The target is an archaeal protein containing a YbaK/aminoacyl-tRNA synthetase-associated domain, and the sequence here may be just one domain of it. The site consists mainly of helices and loops, which a 63-residue minibinder faces with four strands.

Target: MQNTKMLQDFIKTNKLSAEIIQCTGEVHTAVKAAAQVDDPEAAAKSIVLIDSDEEPLLVILLGKNKIDFQKIKEILKVKDVRLAEPEEVLRITGYEVGGVPPISIYGIKTFIDKAVVEKEEIFCGGGDPNHLMKIKTKEILENVDEISIEDVKK

Starting binder: SEDFANAERELSFERINRFKGERMAKLTYRVTSLDTGKQAFTIYLLVFRDGRWHLAQVQEVPI

Here is the predicted structure of the unmutated complex.
């Protein structure tokens, strides 16, 4: 897929051990294919926010968790934050909602929730809605320019 | 894509950052085909090396 090519190129160029996994059929099949990690709660999501100064933020947190917007506002010291619209996600990241990875985006500040970092390895967006990526959290931390570990979940 | 050879282009997102010690620039244009009205984002990634900017990546993302 053309959409995963940029992520694949990033993985290759930076010599990462991350793997892109094509999801064929049901979501359960992709999760079951990941079962050798033995932690189905290791699915993470990438969410793009826009703050009241019109600055984007990428938030990485476990799929089971919800963003605590009040914590985000306090850390950023801004009046408000909102979810980015799908078109804004494309414009800012180059990826569709549902496929946004934690790496290869450039030009965006990133908060990674501490619960994600506690996992050795996670499953996350793989460049489009039909792909996942398995990646070590250490590789995320080492390959995102402006990243900080925060407590951003409810 | 040749679908956008005859198109209007509007800069809609721009950031400069660093990655592994190198300065990077991301430029995203909204591109509207004058022939079909189709829209896409064209995203340029530039890297600063040896005193000048080099094109590292071009991505086209249909809207």
């Amino acid at each position: 897929m053309q959409n995963t090519k940029m992520l694949q190129d990033f993985i290759k160029t930076n010599k990462l051990s991350a793997e892109i996994i094509q999801c064929t059929g049901e979501v359960h099949t992709a999760v079951k294919a990941a079962a050798q990690v033995d932690d189905p709660e290791a699915a993470a999501k990438s969410i793009v926010l826009i703050d009241s100064d019109e600055e984007p933020l990428l938030v990485i947190l476990l799929g089971k968790n919800k963003i605590d917007f009040q914590k985000i506002k306090e850390i950023l010291k801004v009046k408000d934050v909102r979810l980015a619209e799908p078109e804004e996600v494309l414009r800012i990241t180059g990826y569709e909602v549902g496929g946004v990875p934690p790496i290869s985006i450039y030009g965006i500040k990133t908060f990674i929730d501490k619960a994600v970092v506690e996992k050795e390895e996670i499953f996350c967006g793989g460049g489009d809605p039909n792909h996942l990526m398995k990646i070590k959290t250490k590789e995320i931390l080492e390959n995102v320019d402006e990243i900080s570990i925060e407590d951003v979940k409810k | 894509s040749e679908d956008f050879a005859n198109a209007e282009r509007e800069l809609s997102f721009e950031r400069i950052n660093r990655f592994k010690g190198e300065r990077m620039a991301k430029l995203t244009y909204r591109v509207t085909s004058l022939d079909t009205g189709k829209q896409a984002f064209t995203i340029y990634l530039l890297v600063f090396r040896d005193g000048r900017w080099h094109l590292a990546q071009v991505q086209e993302v249909p809207i």

All structures and binding effects here are computed rather than measured, and may be mistaken. Each mutant is made from, and compared with, the working design, meaning the best so far.

Problem: The binder's Phe19 rests against the target's Phe10, Asn14, Tyr106 and Asn143, and its Val61 against target Leu90 and Gly94. In the model, does F19Y/V61A tighten or loosen the complex?

Solution: It loosens the modelled complex. Tyr19 hydrogen-bonds to the backbone of target Asn143 and reaches Asp145 but leaves Asn14, while Ala61 loses Gly94. The lost packing may outweigh the new bond.

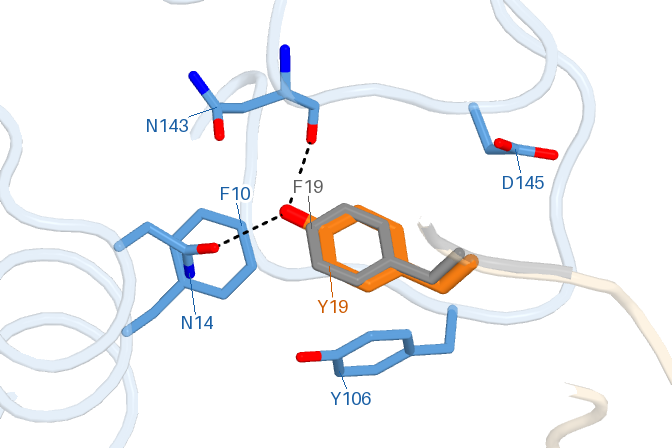
F19Y beside target Phe10, Tyr106 and Asn143, with the old side chain gray, the new one orange and target residues blue. These views use one predicted model apiece and draw its polar contacts as dashes; the text counts only contacts that most of the models share.

Problem: Binder Phe41 lies on target Glu87, Leu90 and Arg91, and binder Leu45 on target Tyr106. Does F41W/L45Y do anything to predicted binding?

Solution: Yes, predicted binding weakens greatly. Trp41 keeps the same partners and Tyr45 adds target Met6, but binder Ile63 leaves target Glu87. The larger rings may disturb how the sheet sits.

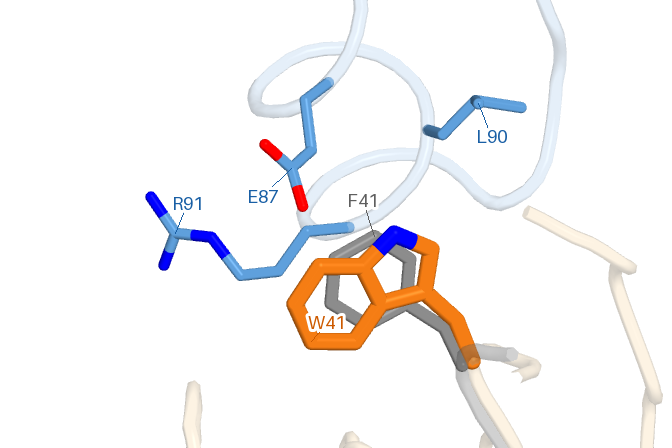
F41W with target Glu87, Leu90 and Arg91.

Problem: Binder Phe19 and Leu45 both touch target Tyr106, and Phe19 also meets Phe10. True or false: F19R/L45M would cost some binding.

Solution: True, much predicted binding is lost. No reliable bound arrangement emerges, possibly because charged arginine suits this aromatic patch poorly.

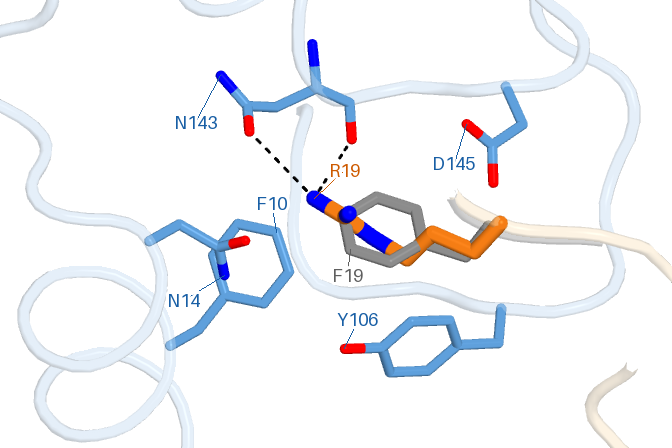
F19R near target Phe10, Asn14 and Tyr106.

Problem: Binder Arg15 forms a salt bridge with target Glu55, and binder Leu45 touches target Tyr106. If we introduce R15Y/L45W, should we expect improvement?

Solution: No, expect a steep decline. The binder's placement becomes uncertain. Tyrosine cannot supply the charge pair, and tryptophan may crowd target Tyr106.

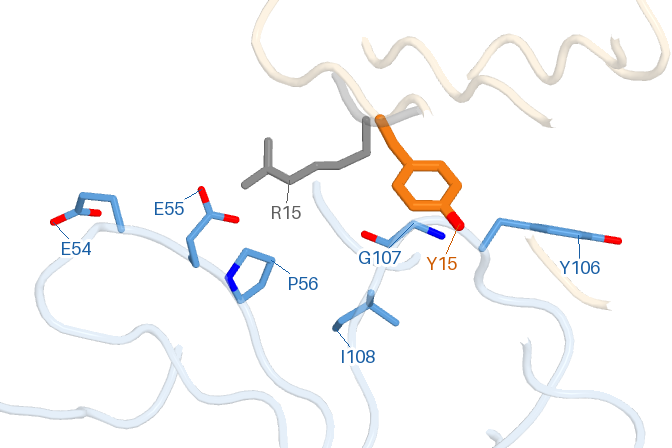
R15Y overlaid on the working design's pose, near target Glu55, Pro56 and Gly107.

Problem: Binder Asn17 touches target Gly107, and binder Arg30 pairs with target Glu87. Does N17T/R30Q tighten or loosen the modelled complex?

Solution: The modelled complex loosens sharply, with no settled geometry. Losing the salt bridge is a plausible cause, since glutamine is uncharged.

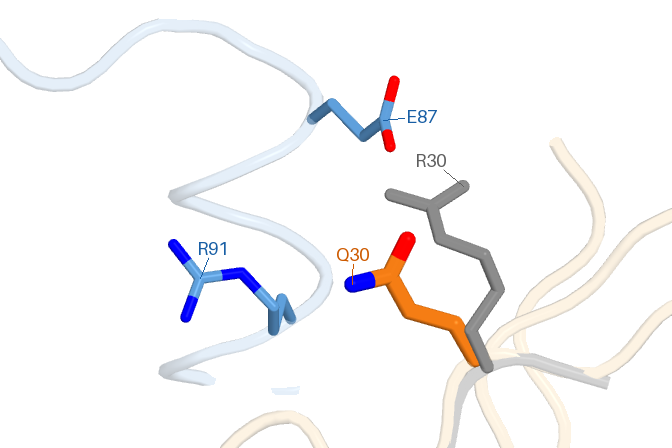
R30Q superimposed on the working design's pose, beside target Glu87 and Arg91.

Problem: Binder Arg15 pairs with target Glu55, while binder Val61 contacts target Leu90 and Gly94. Does R15H/V61L affect predicted binding at all?

Solution: Yes, binding is predicted to be far weaker, and the new contacts cannot be trusted. Histidine, shorter and mostly neutral, is probably a poor partner for the glutamate.

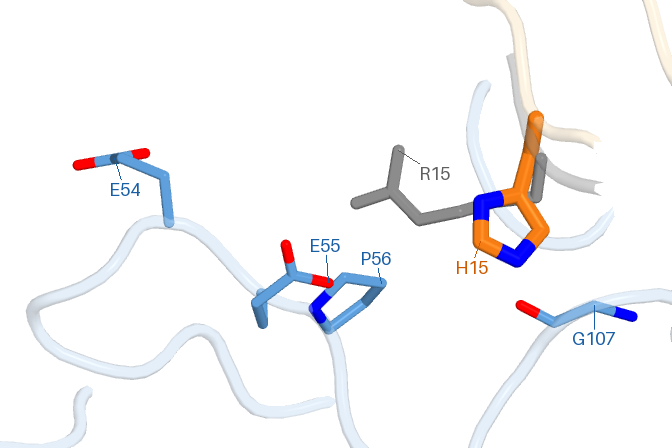
R15H near target Glu54, Glu55 and Pro56.

Problem: Besides its salt bridge, binder Arg15 touches target Gly107, and binder Gln57 rests on target Met6. True or false: R15Q/Q57W would sacrifice binding.

Solution: True, the predicted loss is large, and the binder finds no convincing position. Every Arg15 replacement so far fares badly, which points to its charge, although each has a companion substitution.

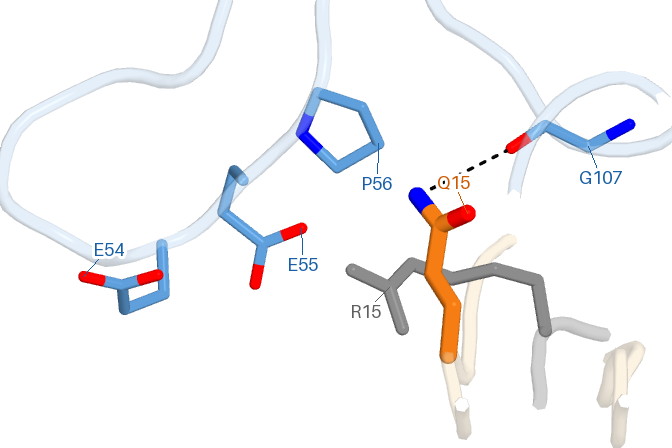
R15Q with target Glu55, Pro56 and Gly107.

Problem: Binder Arg18 only grazes target Asp145, and binder Gln57 contacts target Met6. Should we expect R18Y/Q57E to improve the binder?

Solution: No, expect a marked decline. There is no dependable structure, and the old contacts offer little explanation. Both substitutions make the binder more negative, perhaps a liability near the site's acidic residues.

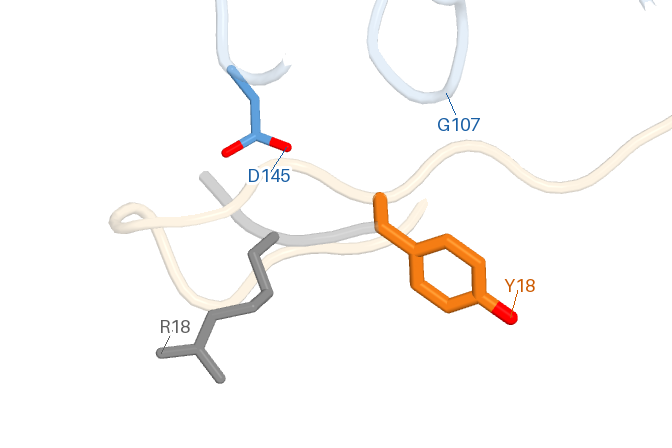
R18Y placed on the working design's pose, with target Gly107 and Asp145.

Problem: Binder Ser12 makes a backbone hydrogen bond to target Arg91, and binder Asn17 touches target Gly107. In the model, does S12A/N17F tighten or loosen the complex?

Solution: It tightens the modelled complex, and this mutant becomes the working design. Ala12 keeps the backbone bond and now presses against target Arg91, while Phe17 covers Tyr106 as well as Gly107. The added nonpolar contact apparently outweighs two lost hydrogen bonds, from binder Lys26 and Gln59 to the backbones of target Tyr106 and Gly94. Neither substitution can be credited alone.

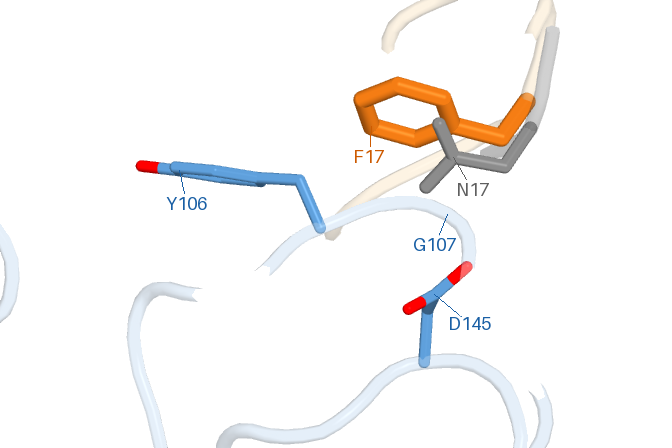
N17F beside target Tyr106, Gly107 and Asp145.

Problem: Binder Phe19 sits among target Phe10, Asn14, Tyr106, Asn143 and Asp145, whereas binder Val58 has no consistent partner. Does F19Y/V58W do anything to predicted binding?

Solution: Not really, it is predicted to be neutral and is not kept. Tyr19 again trades target Asn14 for a bond to the Asn143 backbone, binder Lys26 regains its bond to target Tyr106, and Trp58 makes no lasting contact. Tyrosine seems tolerable here, hinting that V61A drives the decline of F19Y/V61A, though the backgrounds differ.

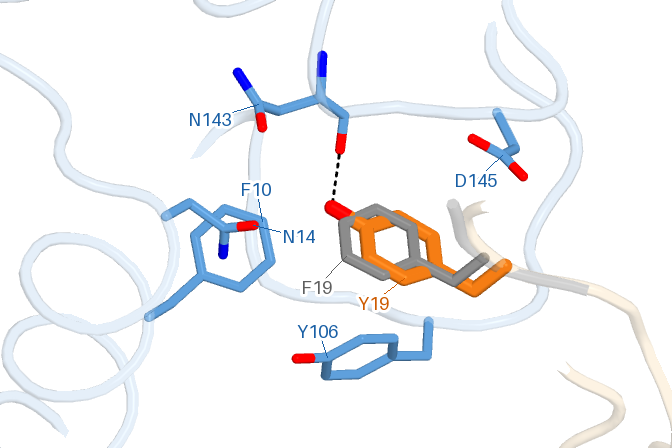
F19Y among target Phe10, Tyr106, Asn143 and Asp145.

Problem: Binder Met24 leans on target Tyr106, and binder Arg30 bridges to target Glu87. True or false: M24Q/R30L would cost binding.

Solution: True, predicted binding falls heavily, leaving no clear docking arrangement. The likely trouble is a polar group replacing a hydrophobic contact, a hydrophobic group replacing a charge partner, or both.

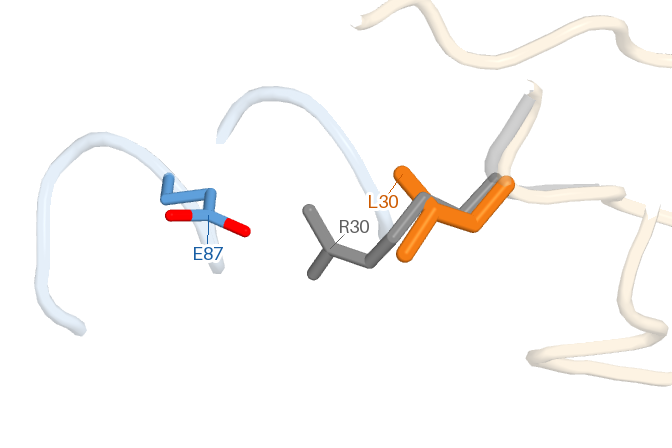
R30L overlaid on the working design's pose, next to target Glu87.

Problem: Binder Arg30 and Phe41 both meet target Glu87, and Phe41 also covers Leu90 and Arg91. If we introduce R30P/F41M, should the binder improve?

Solution: No, expect a severe decline. The model cannot place the binder reliably. Proline removes the charge and may distort the strand, while methionine lacks the ring's broad face.

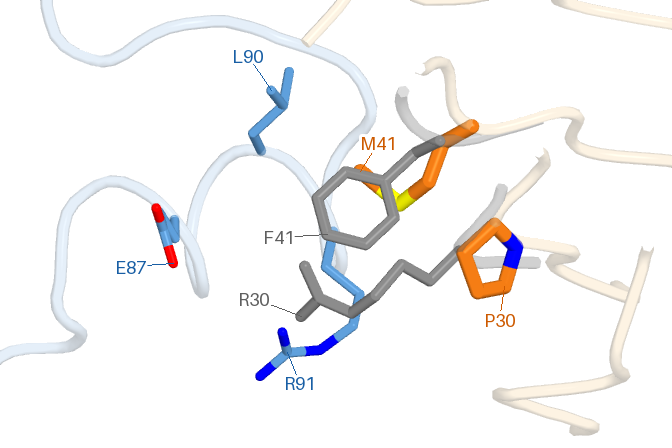
R30P/F41M with target Glu87, Leu90 and Arg91.

Problem: Binder Phe13 nestles against target Pro56, Arg91 and Ile92, and binder Val61 against target Leu90. Does F13W/V61W tighten or loosen the computed complex?

Solution: It loosens the computed complex. Trp13 exchanges target Pro56 for Ile108, and Trp61 adds Met1, Asn3 and a bond to the Gly94 backbone. However, binder Ala12 and Gln59 lose their hydrogen bonds to target Arg91 and Asn3, suggesting that the extra bulk displaces neighbours.

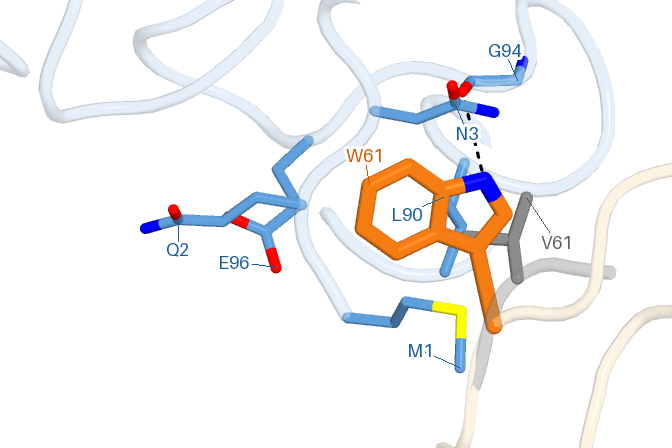
V61W near target Met1, Asn3, Leu90 and Gly94.

Problem: Binder Lys26 hydrogen-bonds to the backbones of target Ile92 and Ile105, while binder Pro62 brushes target Met1 and Leu90. Does K26W/P62E change predicted binding?

Solution: Yes, predicted binding weakens drastically, and no trustworthy complex forms. A rigid indole probably cannot replace a flexible amine that reaches several backbone carbonyls.

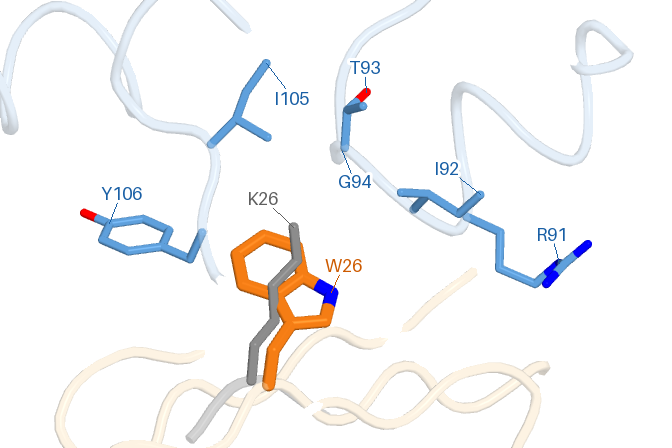
K26W beside target Ile92, Ile105 and Tyr106.

Problem: Binder Ala12 touches target Arg91 and makes a backbone bond to it, and binder Val61 touches target Leu90. True or false: A12E/V61N would cost binding.

Solution: False, it gains predicted binding, and both substitutions join the working design. Glu12 swaps the backbone bond for a salt bridge with target Arg91, and Asn61 stays on Leu90. Binder Lys26 and Gln59 recover their bonds to target Tyr106 and Gly94. The charge pair may help, but its share is not isolated.

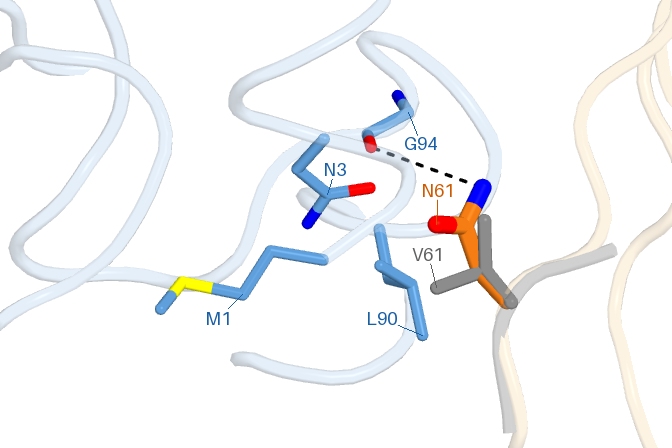
V61N with target Asn3, Leu90 and Gly94.

Problem: Binder Lys20 hydrogen-bonds to target Asn14 and Asn143, and binder Ile63 contacts target Glu87. Should we expect K20E/I63L to bring improvement?

Solution: No, expect a large decline, with the binding geometry unresolved. Glutamate cannot donate lysine's hydrogen bonds and may be repelled by nearby target Glu142.

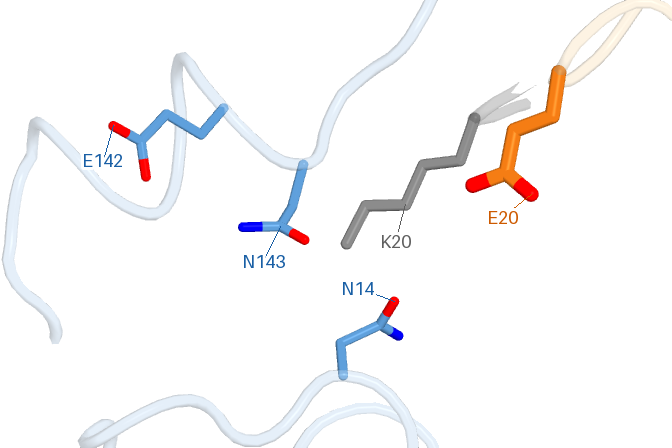
K20E near target Asn14, Glu142 and Asn143.

Problem: Binder Glu12 pairs with target Arg91, and binder Glu60 makes a backbone hydrogen bond to target Gln2. In the model, does E12H/E60R tighten or loosen the complex?

Solution: It loosens the modelled complex. His12 still touches target Arg91 but forms no salt bridge, and Arg60 has no stable contact. Either loss could matter.

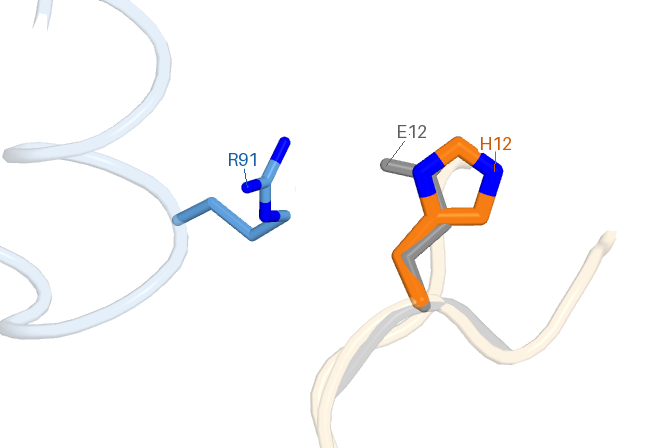
E12H beside target Arg91.

Problem: Binder Leu45 lies against target Tyr106, and binder Pro62 skims target Leu90. Does L45Q/P62D do anything to predicted binding?

Solution: Yes, predicted binding weakens. Both positions keep their partners and binder Gln57 gains a bond to target Asp9, but binder Phe17 leaves target Asp145. Polar glutamine probably suits the tyrosine ring less well than leucine does.

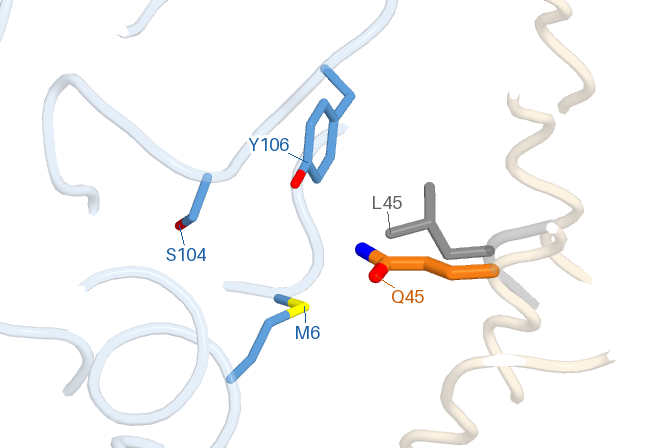
L45Q with target Met6, Ser104 and Tyr106.

Problem: Binder Glu12 bridges to target Arg91, while binder Gln59 touches target Met6 and hydrogen-bonds to Asn3 and the Gly94 backbone. True or false: E12A/Q59S would cost binding.

Solution: True, a great deal of predicted binding is lost. Ala12 trades the salt bridge for its former backbone bond, Ser59 retains only target Met6, and binder Gln57 slips off that methionine. Since an earlier working design accommodates Ala12, serine's short reach may explain much of the drop.

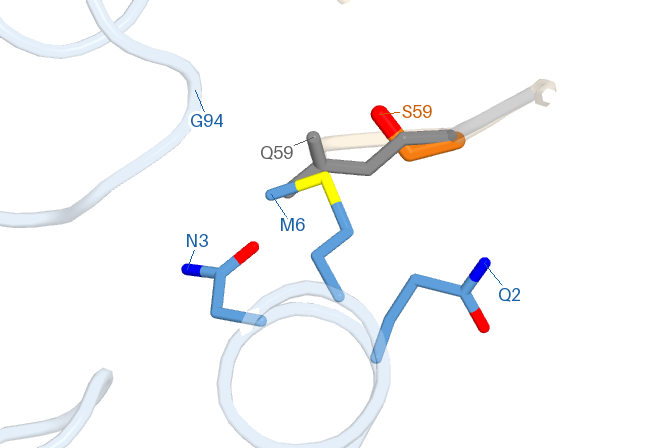
Q59S near target Asn3, Met6 and Gly94.

The best design overall carries S12E/N17F/V61N. It is predicted to bind far better than the starting binder, and its interface is modelled with confidence.

Final binder: SEDFANAERELEFERIFRFKGERMAKLTYRVTSLDTGKQAFTIYLLVFRDGRWHLAQVQENPI

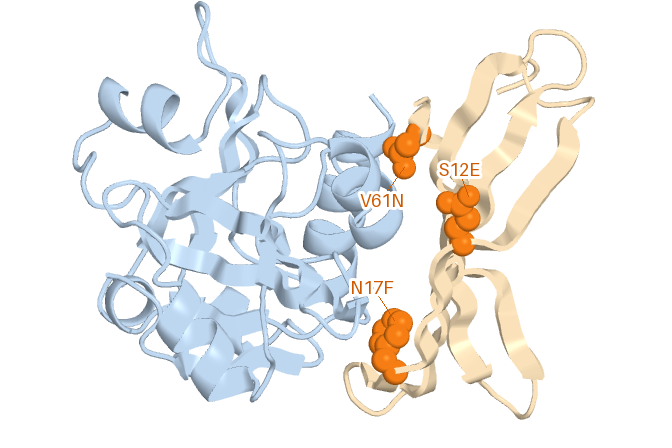
The final complex, with the target pale blue, the binder pale orange and the side chains of S12E/N17F/V61N as orange spheres.

The predictions favor hydrophobic cover around target Tyr106, supplied by binder Phe17, Phe19, Met24 and Leu45. Binder Phe13 adds a ring against target Pro56 and Ile92, and binder Phe41 another against target Leu90 and Arg91. They also favor complementary charges: binder Glu12 opposite target Arg91, binder Arg15 opposite target Glu55, and binder Arg30 opposite target Glu87. Long hydrogen-bond donors at binder positions 20, 26 and 59 reach the target's asparagines and backbone, and a modest asparagine fits at binder position 61.

Because the substitutions come in pairs, these individual preferences are inferences. The predictions argue against removing the salt bridges, shortening the donors, putting charge or polar amides into the hydrophobic patch, and forcing tryptophan into the interface, where extra contacts can come at the expense of existing ones.